A glutamate set between two leucines, partway along a helix, marked the middle of the site on the DUF7673 domain-containing protein from Pseudomonas. The binder was a nanobody, numbered here sequentially along its chain, as is the target, rather than by an antibody convention.

Target sequence: MKATLDPDTQHALELLLTTAQYDTEQGRVAASFLLSWWNDIDPPRFALTDVWVLNQELAQACAQLFSWLAVHHVPPDLLGFRVPFEALASAWRDRV

Starting nanobody: EVQLVESGGGLVQPGGSLRLSCAASGRTSNTYTLGWFRQAPGKGRELVASILVLFGNTYYPDSVEGRFTISRDNAKRMVYLQMNSLRAEDTAVYYCAADTLDPDGYSTRYWGQGTQVTVSS

In silico complex, binder last:
């Protein structure tokens, strides 16, 4: 069964996922935030104050996504994002 | 700057189909999402389709899911919206949009001028 995001949450996910592709401090934090949601055996560490590193738009994207997942207990796989999250996990696994 | 030009709008009967096109030009290399929005008279713009450039994931709200399909041709820098099973409530000005990401992580959305779609008997 495929769950559907609202447009604002979809946008937040797209922005964070794209940011996470870059080897930057903001990219690292975006990746750790996203992978904490997907998490399997050894997730990257994400502390709440890590969002203080993010610019305001990225921090708001995290807040938007967190608010959604607090109500909808759905993994990225069921939203159709398995492939992007697998790629993200692979890219960042050796850096943790 | 990204420049977007829509085409393909027109008058169509209920149940009909229409294909919209959007030509992108300018600095498009930092575009991460391409989409289509629509605006009916007296209403705000609403998203009807988007595609995540890097991974190809698509998104549709429930109102058009199964009827509308977004696609793109990177070589031609074109974005398309195939609209099937059109209804009167689909009548609107349709806008192509591109979201870009700057190095500081801020997003900017660029809009085309719009193309009118009218669904009427």

That glutamate, the target's Glu14, was hydrogen-bonded to the nanobody's Thr33 in CDR1. CDR2 lay to one side, reaching the target's Gln21, Phe81 and Pro84, while CDR3 lay to the other, making backbone hydrogen bonds to Gln26, Asn55 and Glu57. Every structure and effect described here was computed, with a prediction of the interface standing in for an assay.

The first design made the swap Phe55Met in CDR2, where the ring had rested on the target's Gln21 and Pro84. The predicted effect was strongly negative. No reliable pose emerged, perhaps because a flexible methionine could not replace a flat ring against proline.

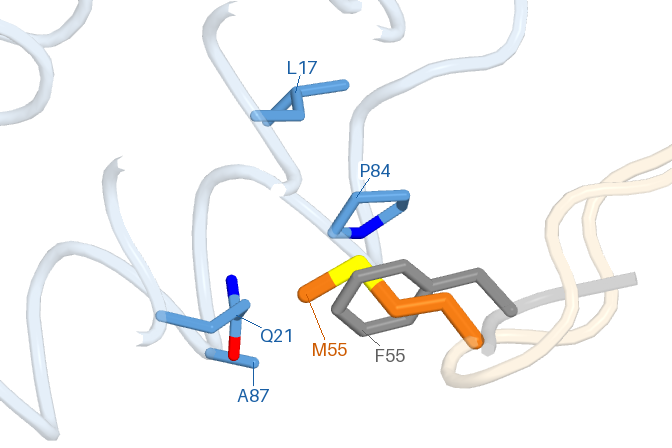
Phe55Met is shown near the target's Gln21 and Pro84, with the old side chain gray, the new one orange and target residues blue. Only one of the repeated predictions is pictured each time, with dashes for its possible hydrogen bonds; the text counts only contacts that most of the models share.

Gly105Thr and Ser107Gly were tried together in the starting CDR3, whose backbone at these positions bonded to the target's Asn55 and Glu57, respectively. The pair had a large negative predicted effect and left the nanobody without a credible placement. Moving a glycine changes where a loop can bend, which may have disturbed those bonds, though neither swap could be blamed alone.

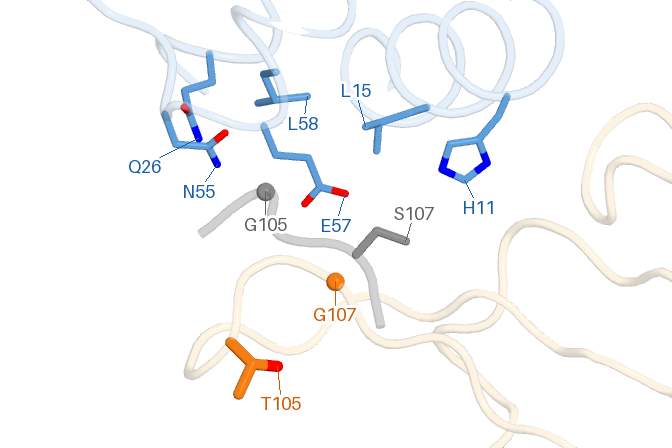
Gly105Thr and Ser107Gly are overlaid on the earlier pose, beside the target's Asn55 and Glu57.

Another CDR3 design combined Leu101Gly with Ser107Val. The leucine had packed against the target's Leu15 and Thr18, and the serine's backbone had bonded to Glu57. Again the prediction was sharply negative, and the pose uncertain. Either the loss of hydrophobic packing or a branched, nonpolar group beside the glutamate could have been responsible.

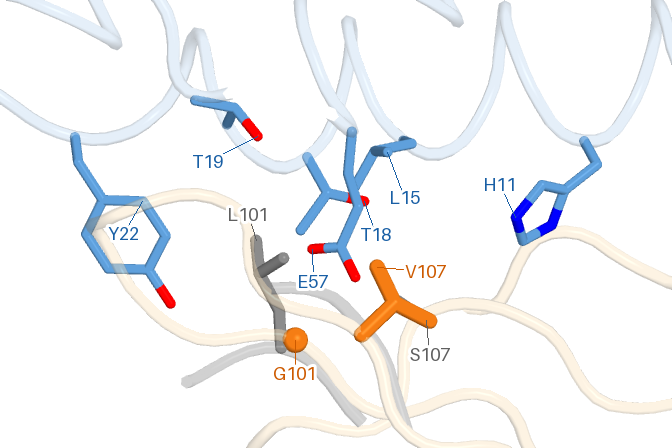
Leu101Gly and Ser107Val appear with the target's Leu15, Thr18 and Glu57.

Ser107Asp changed only the serine whose backbone met the target's Glu57. Its predicted effect was also strongly negative, with no dependable pose. Aspartate would have brought like charges together, but since designs with uncharged replacements had suffered too, the broader inference was that this spot suited a small hydroxyl-bearing side chain.

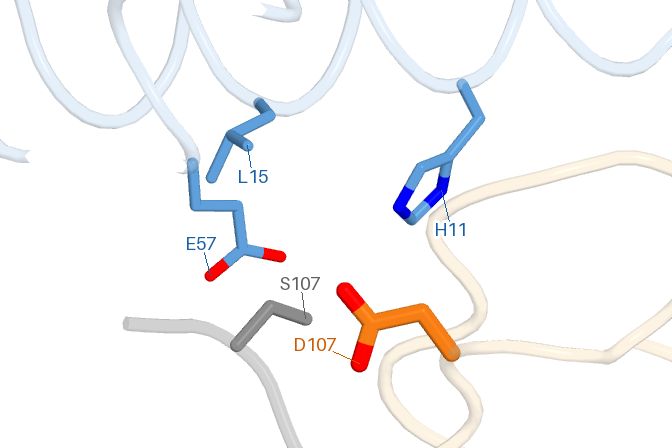
Ser107Asp is overlaid on the earlier pose, near the target's His11, Leu15 and Glu57.

In CDR1, Tyr32Phe removed the hydroxyl from a ring lying across the target's Glu14, Leu15 and Thr18. The predicted effect was positive, and this design became the running best. Phenylalanine kept those contacts and added His11. Elsewhere, the nanobody's Ser107 gained a side-chain hydrogen bond to Glu57, while its Tyr59 stopped packing on Leu5. A plain ring probably settled more easily against the helix, with no hydroxyl to accommodate.

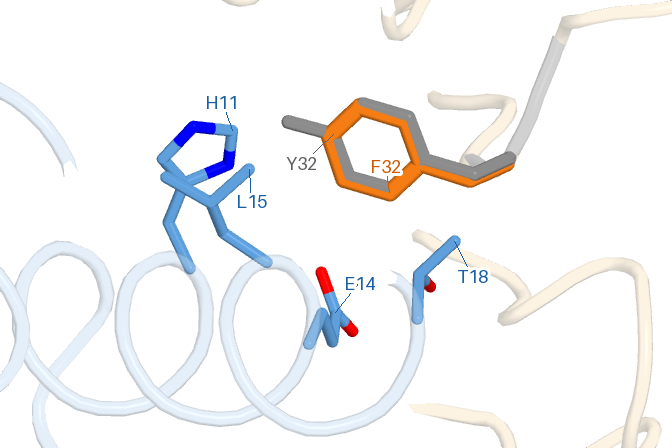
Tyr32Phe faces the target's His11, Glu14, Leu15 and Thr18.

Onto that background went Phe55Tyr and Tyr106Gly. The phenylalanine now touched the target's Leu17, Gln21 and Pro84, and the CDR3 tyrosine lay against Asn55 and Glu57. Together they were strongly negative in the prediction. The new tyrosine hydrogen-bonded to Gln21 but left Leu17, and the glycine only grazed the target. The nanobody's Gly105 also lost its backbone bond to Asn55, so the cost could have arisen in either loop.

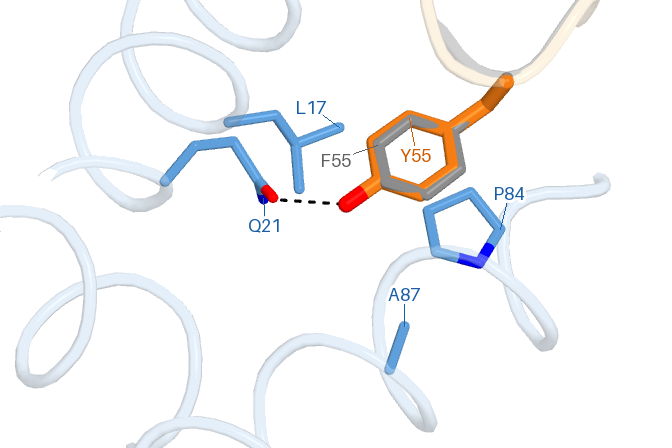
Phe55Tyr is drawn with the target's Leu17, Gln21, Pro84 and Ala87.

Phe55Tyr was then made alone, replacing the same ring on the target's Leu17, Gln21 and Pro84. A large negative effect was still predicted. Tyrosine stayed on Pro84 and bonded to Gln21, but no longer packed against Gln21 or Leu17. In this setting, the hydrogen bond apparently did not repay the lost packing.

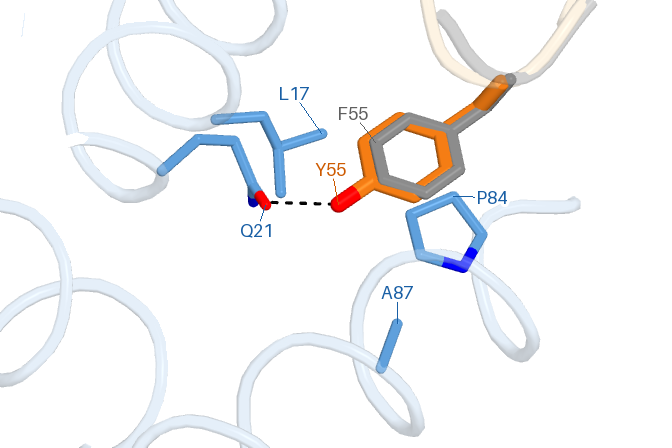
The lone Phe55Tyr swap sits among the target's Leu17, Gln21, Pro84 and Ala87.

Asn57Lys altered a CDR2 residue that hydrogen-bonded to the backbone of the target's Gly80 and packed on Phe81. The predicted effect was negative. Lysine touched both residues without making the bond, and the nanobody's Tyr59 came away from Pro7. The short amide seemed better placed to meet that backbone.

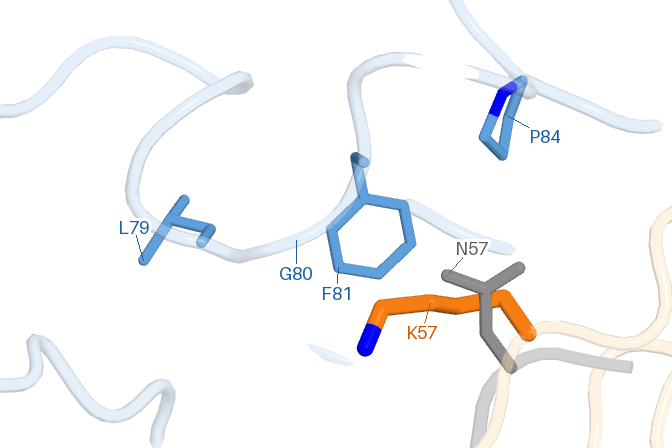
Asn57Lys lies next to the target's Gly80 and Phe81.

Two CDR2 leucines changed in the next design, through Leu52Phe and Leu54Asp. The first had leaned on the target's Glu14, the second on Gln21. Their joint predicted effect was positive, making this the running best. Phe52 reached beyond Glu14 to Leu17 and Phe81, and Asp54 hydrogen-bonded to Gln21. The nanobody's Phe55 left Gln21, its Asp99 gained a bond to His11, and its Tyr59 lost one to the backbone of Leu5. Fuller hydrophobic packing and a polar partner for the glutamine were both plausible benefits, but their shares could not be separated.

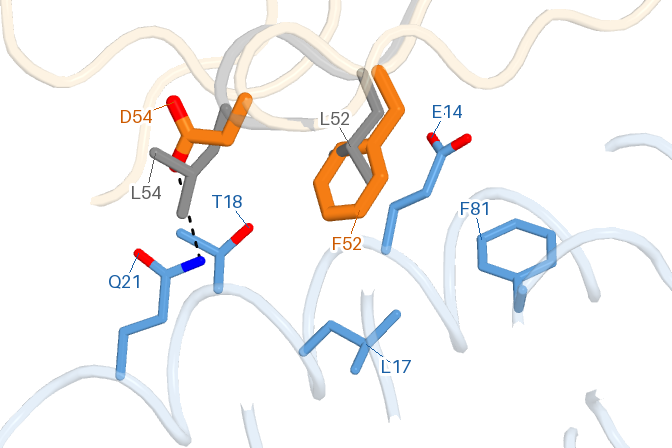
Leu52Phe and Leu54Asp are shown with the target's Glu14, Leu17, Gln21 and Phe81.

Phe55Ile and Leu101Ala followed. By then the CDR2 ring rested on the target's Val83, Pro84 and Ala87, and the CDR3 leucine on Thr18. The prediction turned strongly negative. The pose shifted, putting isoleucine on Phe81, while alanine kept Thr18 and made a backbone bond to Tyr22. The target's Glu14 lost its bond to Thr33 and found the like charge of Asp54 nearby. Shrinking both side chains may have let the nanobody slide into this less favorable arrangement.

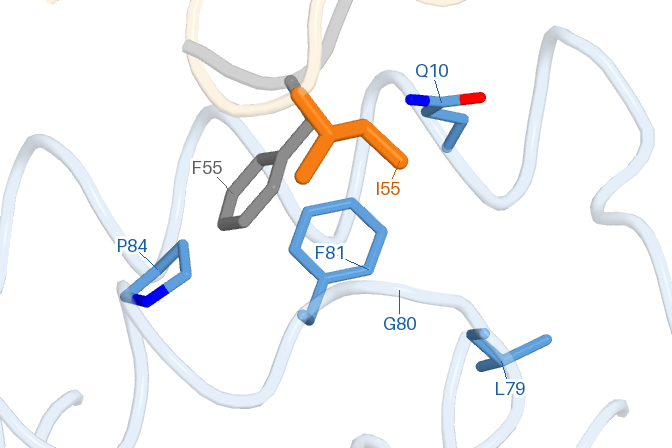
Phe55Ile is seen near the target's Phe81 and Pro84, with the old binder laid onto the new pose.

Phe52Ala cut back the ring spanning the target's Glu14, Leu17 and Phe81. This carried a large negative predicted effect. Alanine scarcely reached Glu14, the nanobody's Asp54 lost its bond to Gln21, and its Phe55 moved from Ala87 back toward Leu17 and Gln21. Bulk at position 52 thus appeared both to cover a hydrophobic patch and to hold its neighbors in place.

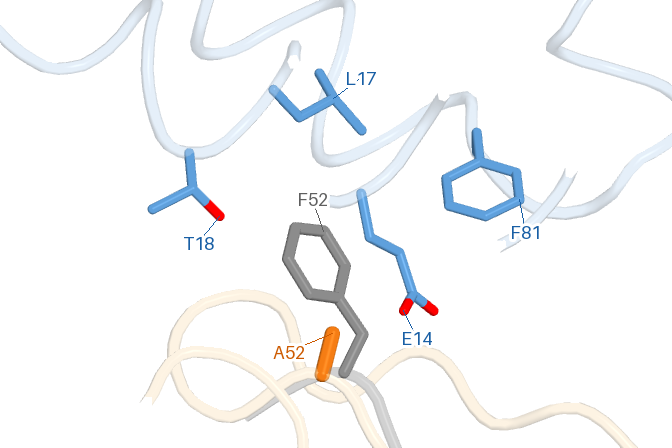
Phe52Ala is drawn against the target's Glu14, Leu17 and Phe81.

Phe32Asn put a small amide in place of the CDR1 ring on the target's His11, Glu14, Leu15 and Thr18. The predicted effect was heavily negative, and no trustworthy pose remained. Asparagine was probably too short and polar to cover this stretch of helix.

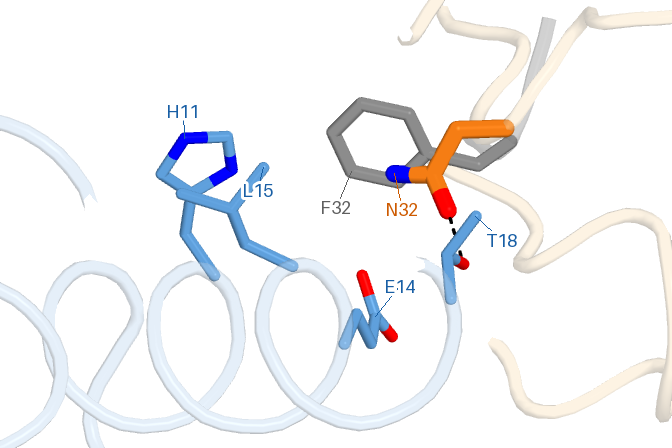
Phe32Asn appears beside the target's His11, Glu14, Leu15 and Thr18.

Phe32Val replaced the same ring, with the same contacts, by a small hydrophobic group. It too proved strongly negative in the prediction. Valine retained the target's Glu14, Leu15 and Thr18 but missed His11, and the nanobody's Leu47 and Tyr106 lost their packing on Pro7 and Glu57, respectively. Hydrophobic character alone seemed insufficient without the breadth of a ring.

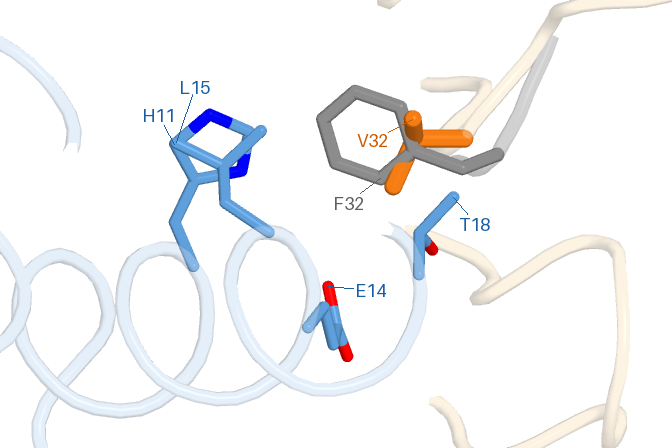
Phe32Val is shown with the target's His11, Glu14, Leu15 and Thr18.

Phe55Tyr was tried again, now in the design carrying Phe52 and Asp54, where the old ring lay on the target's Val83, Pro84 and Ala87. Here the predicted effect was positive, and the swap joined the running best. Tyrosine preserved all of that packing. The nanobody's Thr58 gained a backbone bond to Gln10, while its Leu47 left Pro7. With the ring already away from Leu17 and Gln21, the hydroxyl apparently no longer cost any packing there, although its own contacts did not explain the gain. The same swap had given opposite results with different neighbors.

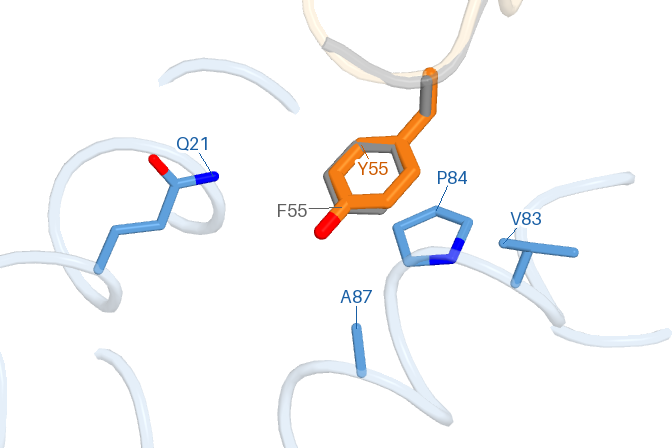
Phe55Tyr is pictured with the target's Gln21, Val83, Pro84 and Ala87.

Asn57Thr shortened the CDR2 side chain that bonded to the backbone of the target's Gly80 and touched Phe81. The computed effect was large and negative. Threonine kept Phe81 but, like lysine, missed the hydrogen bond, and neighboring Thr58 lost its bond to Gln10. Added packing by the nanobody's Leu47 and Tyr59 did not compensate, suggesting that the amide's reach and geometry mattered.

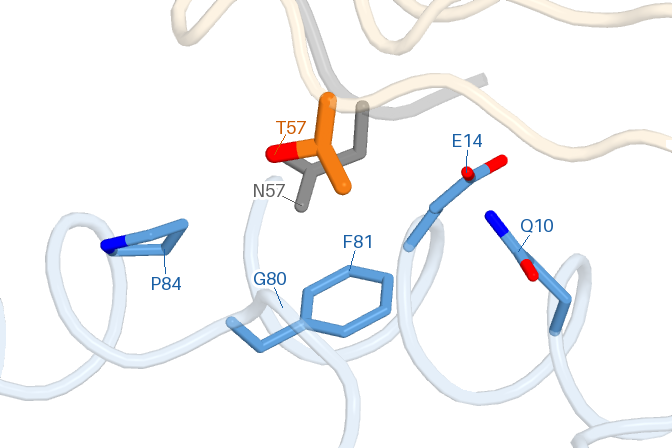
Asn57Thr is shown near the target's Gln10, Gly80 and Phe81.

Phe32Leu was paired with Ser107Val, replacing the ring on the target's His11, Glu14, Leu15 and Thr18 along with the serine that held Glu57 through backbone and side chain. The predicted effect was strongly negative, and the complex could not be placed with confidence. Losing either the ring or the hydroxyl might have sufficed, judging from earlier designs.

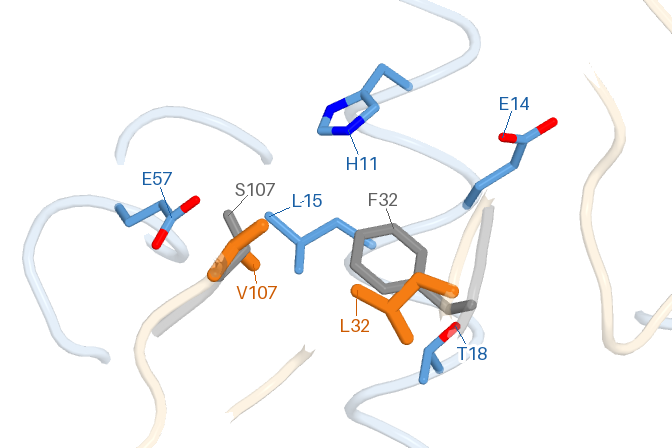
Phe32Leu and Ser107Val are overlaid on the earlier pose, by the target's His11, Leu15 and Glu57.

Tyr106Asn removed a CDR3 ring that packed on the target's Asn55. The predicted effect was essentially neutral, so the running best stood. Asparagine only brushed Asn55 and Glu57, implying that the ring had contributed little.

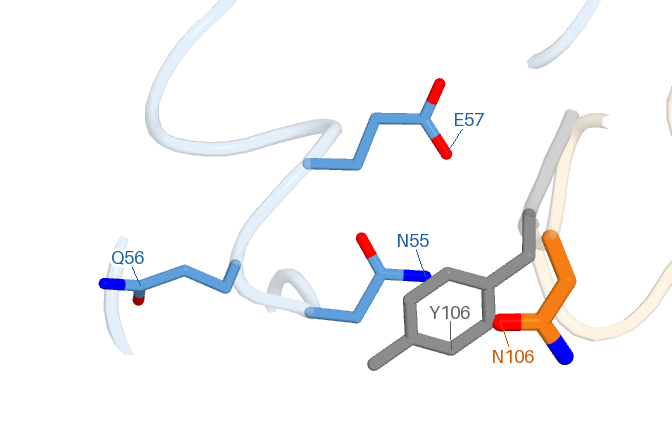
Tyr106Asn lies near the target's Asn55, Gln56 and Glu57.

The best design overall carried Tyr32Phe, Leu52Phe, Leu54Asp and Phe55Tyr. Its interface was modelled with confidence and was predicted to be far better than the starting one.

Final nanobody: EVQLVESGGGLVQPGGSLRLSCAASGRTSNTFTLGWFRQAPGKGRELVASIFVDYGNTYYPDSVEGRFTISRDNAKRMVYLQMNSLRAEDTAVYYCAADTLDPDGYSTRYWGQGTQVTVSS

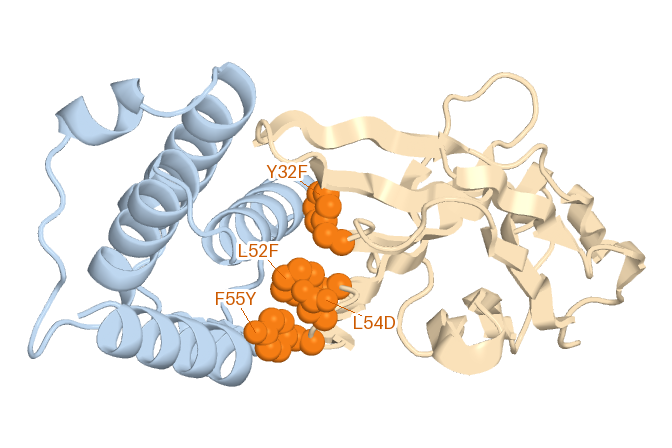
The final complex is shown with the target pale blue, the nanobody pale orange and the changed side chains as orange spheres.

The predictions favored aromatic rings around the target's Glu14, with Thr33 supplying its hydrogen bond. Phenylalanine at nanobody position 32 covered His11, Leu15 and Thr18, while phenylalanine at 52 covered Leu17 and Phe81. Position 55 called for a ring against Pro84, with tyrosine preferred only once Phe52 and Asp54, the partner of Gln21, were present.

Among the polar contacts, the predictions favored asparagine at nanobody position 57 for the backbone of the target's Gly80, and serine at 107 for the target's Glu57. Leu101 and Gly105 seemed worth keeping, although they were changed only in pairs, whereas position 106 tolerated asparagine. The swaps to avoid were smaller or nonaromatic replacements at 32 and 55, truncation at 52, side chains at 57 that missed the backbone bond, and an acid at 107.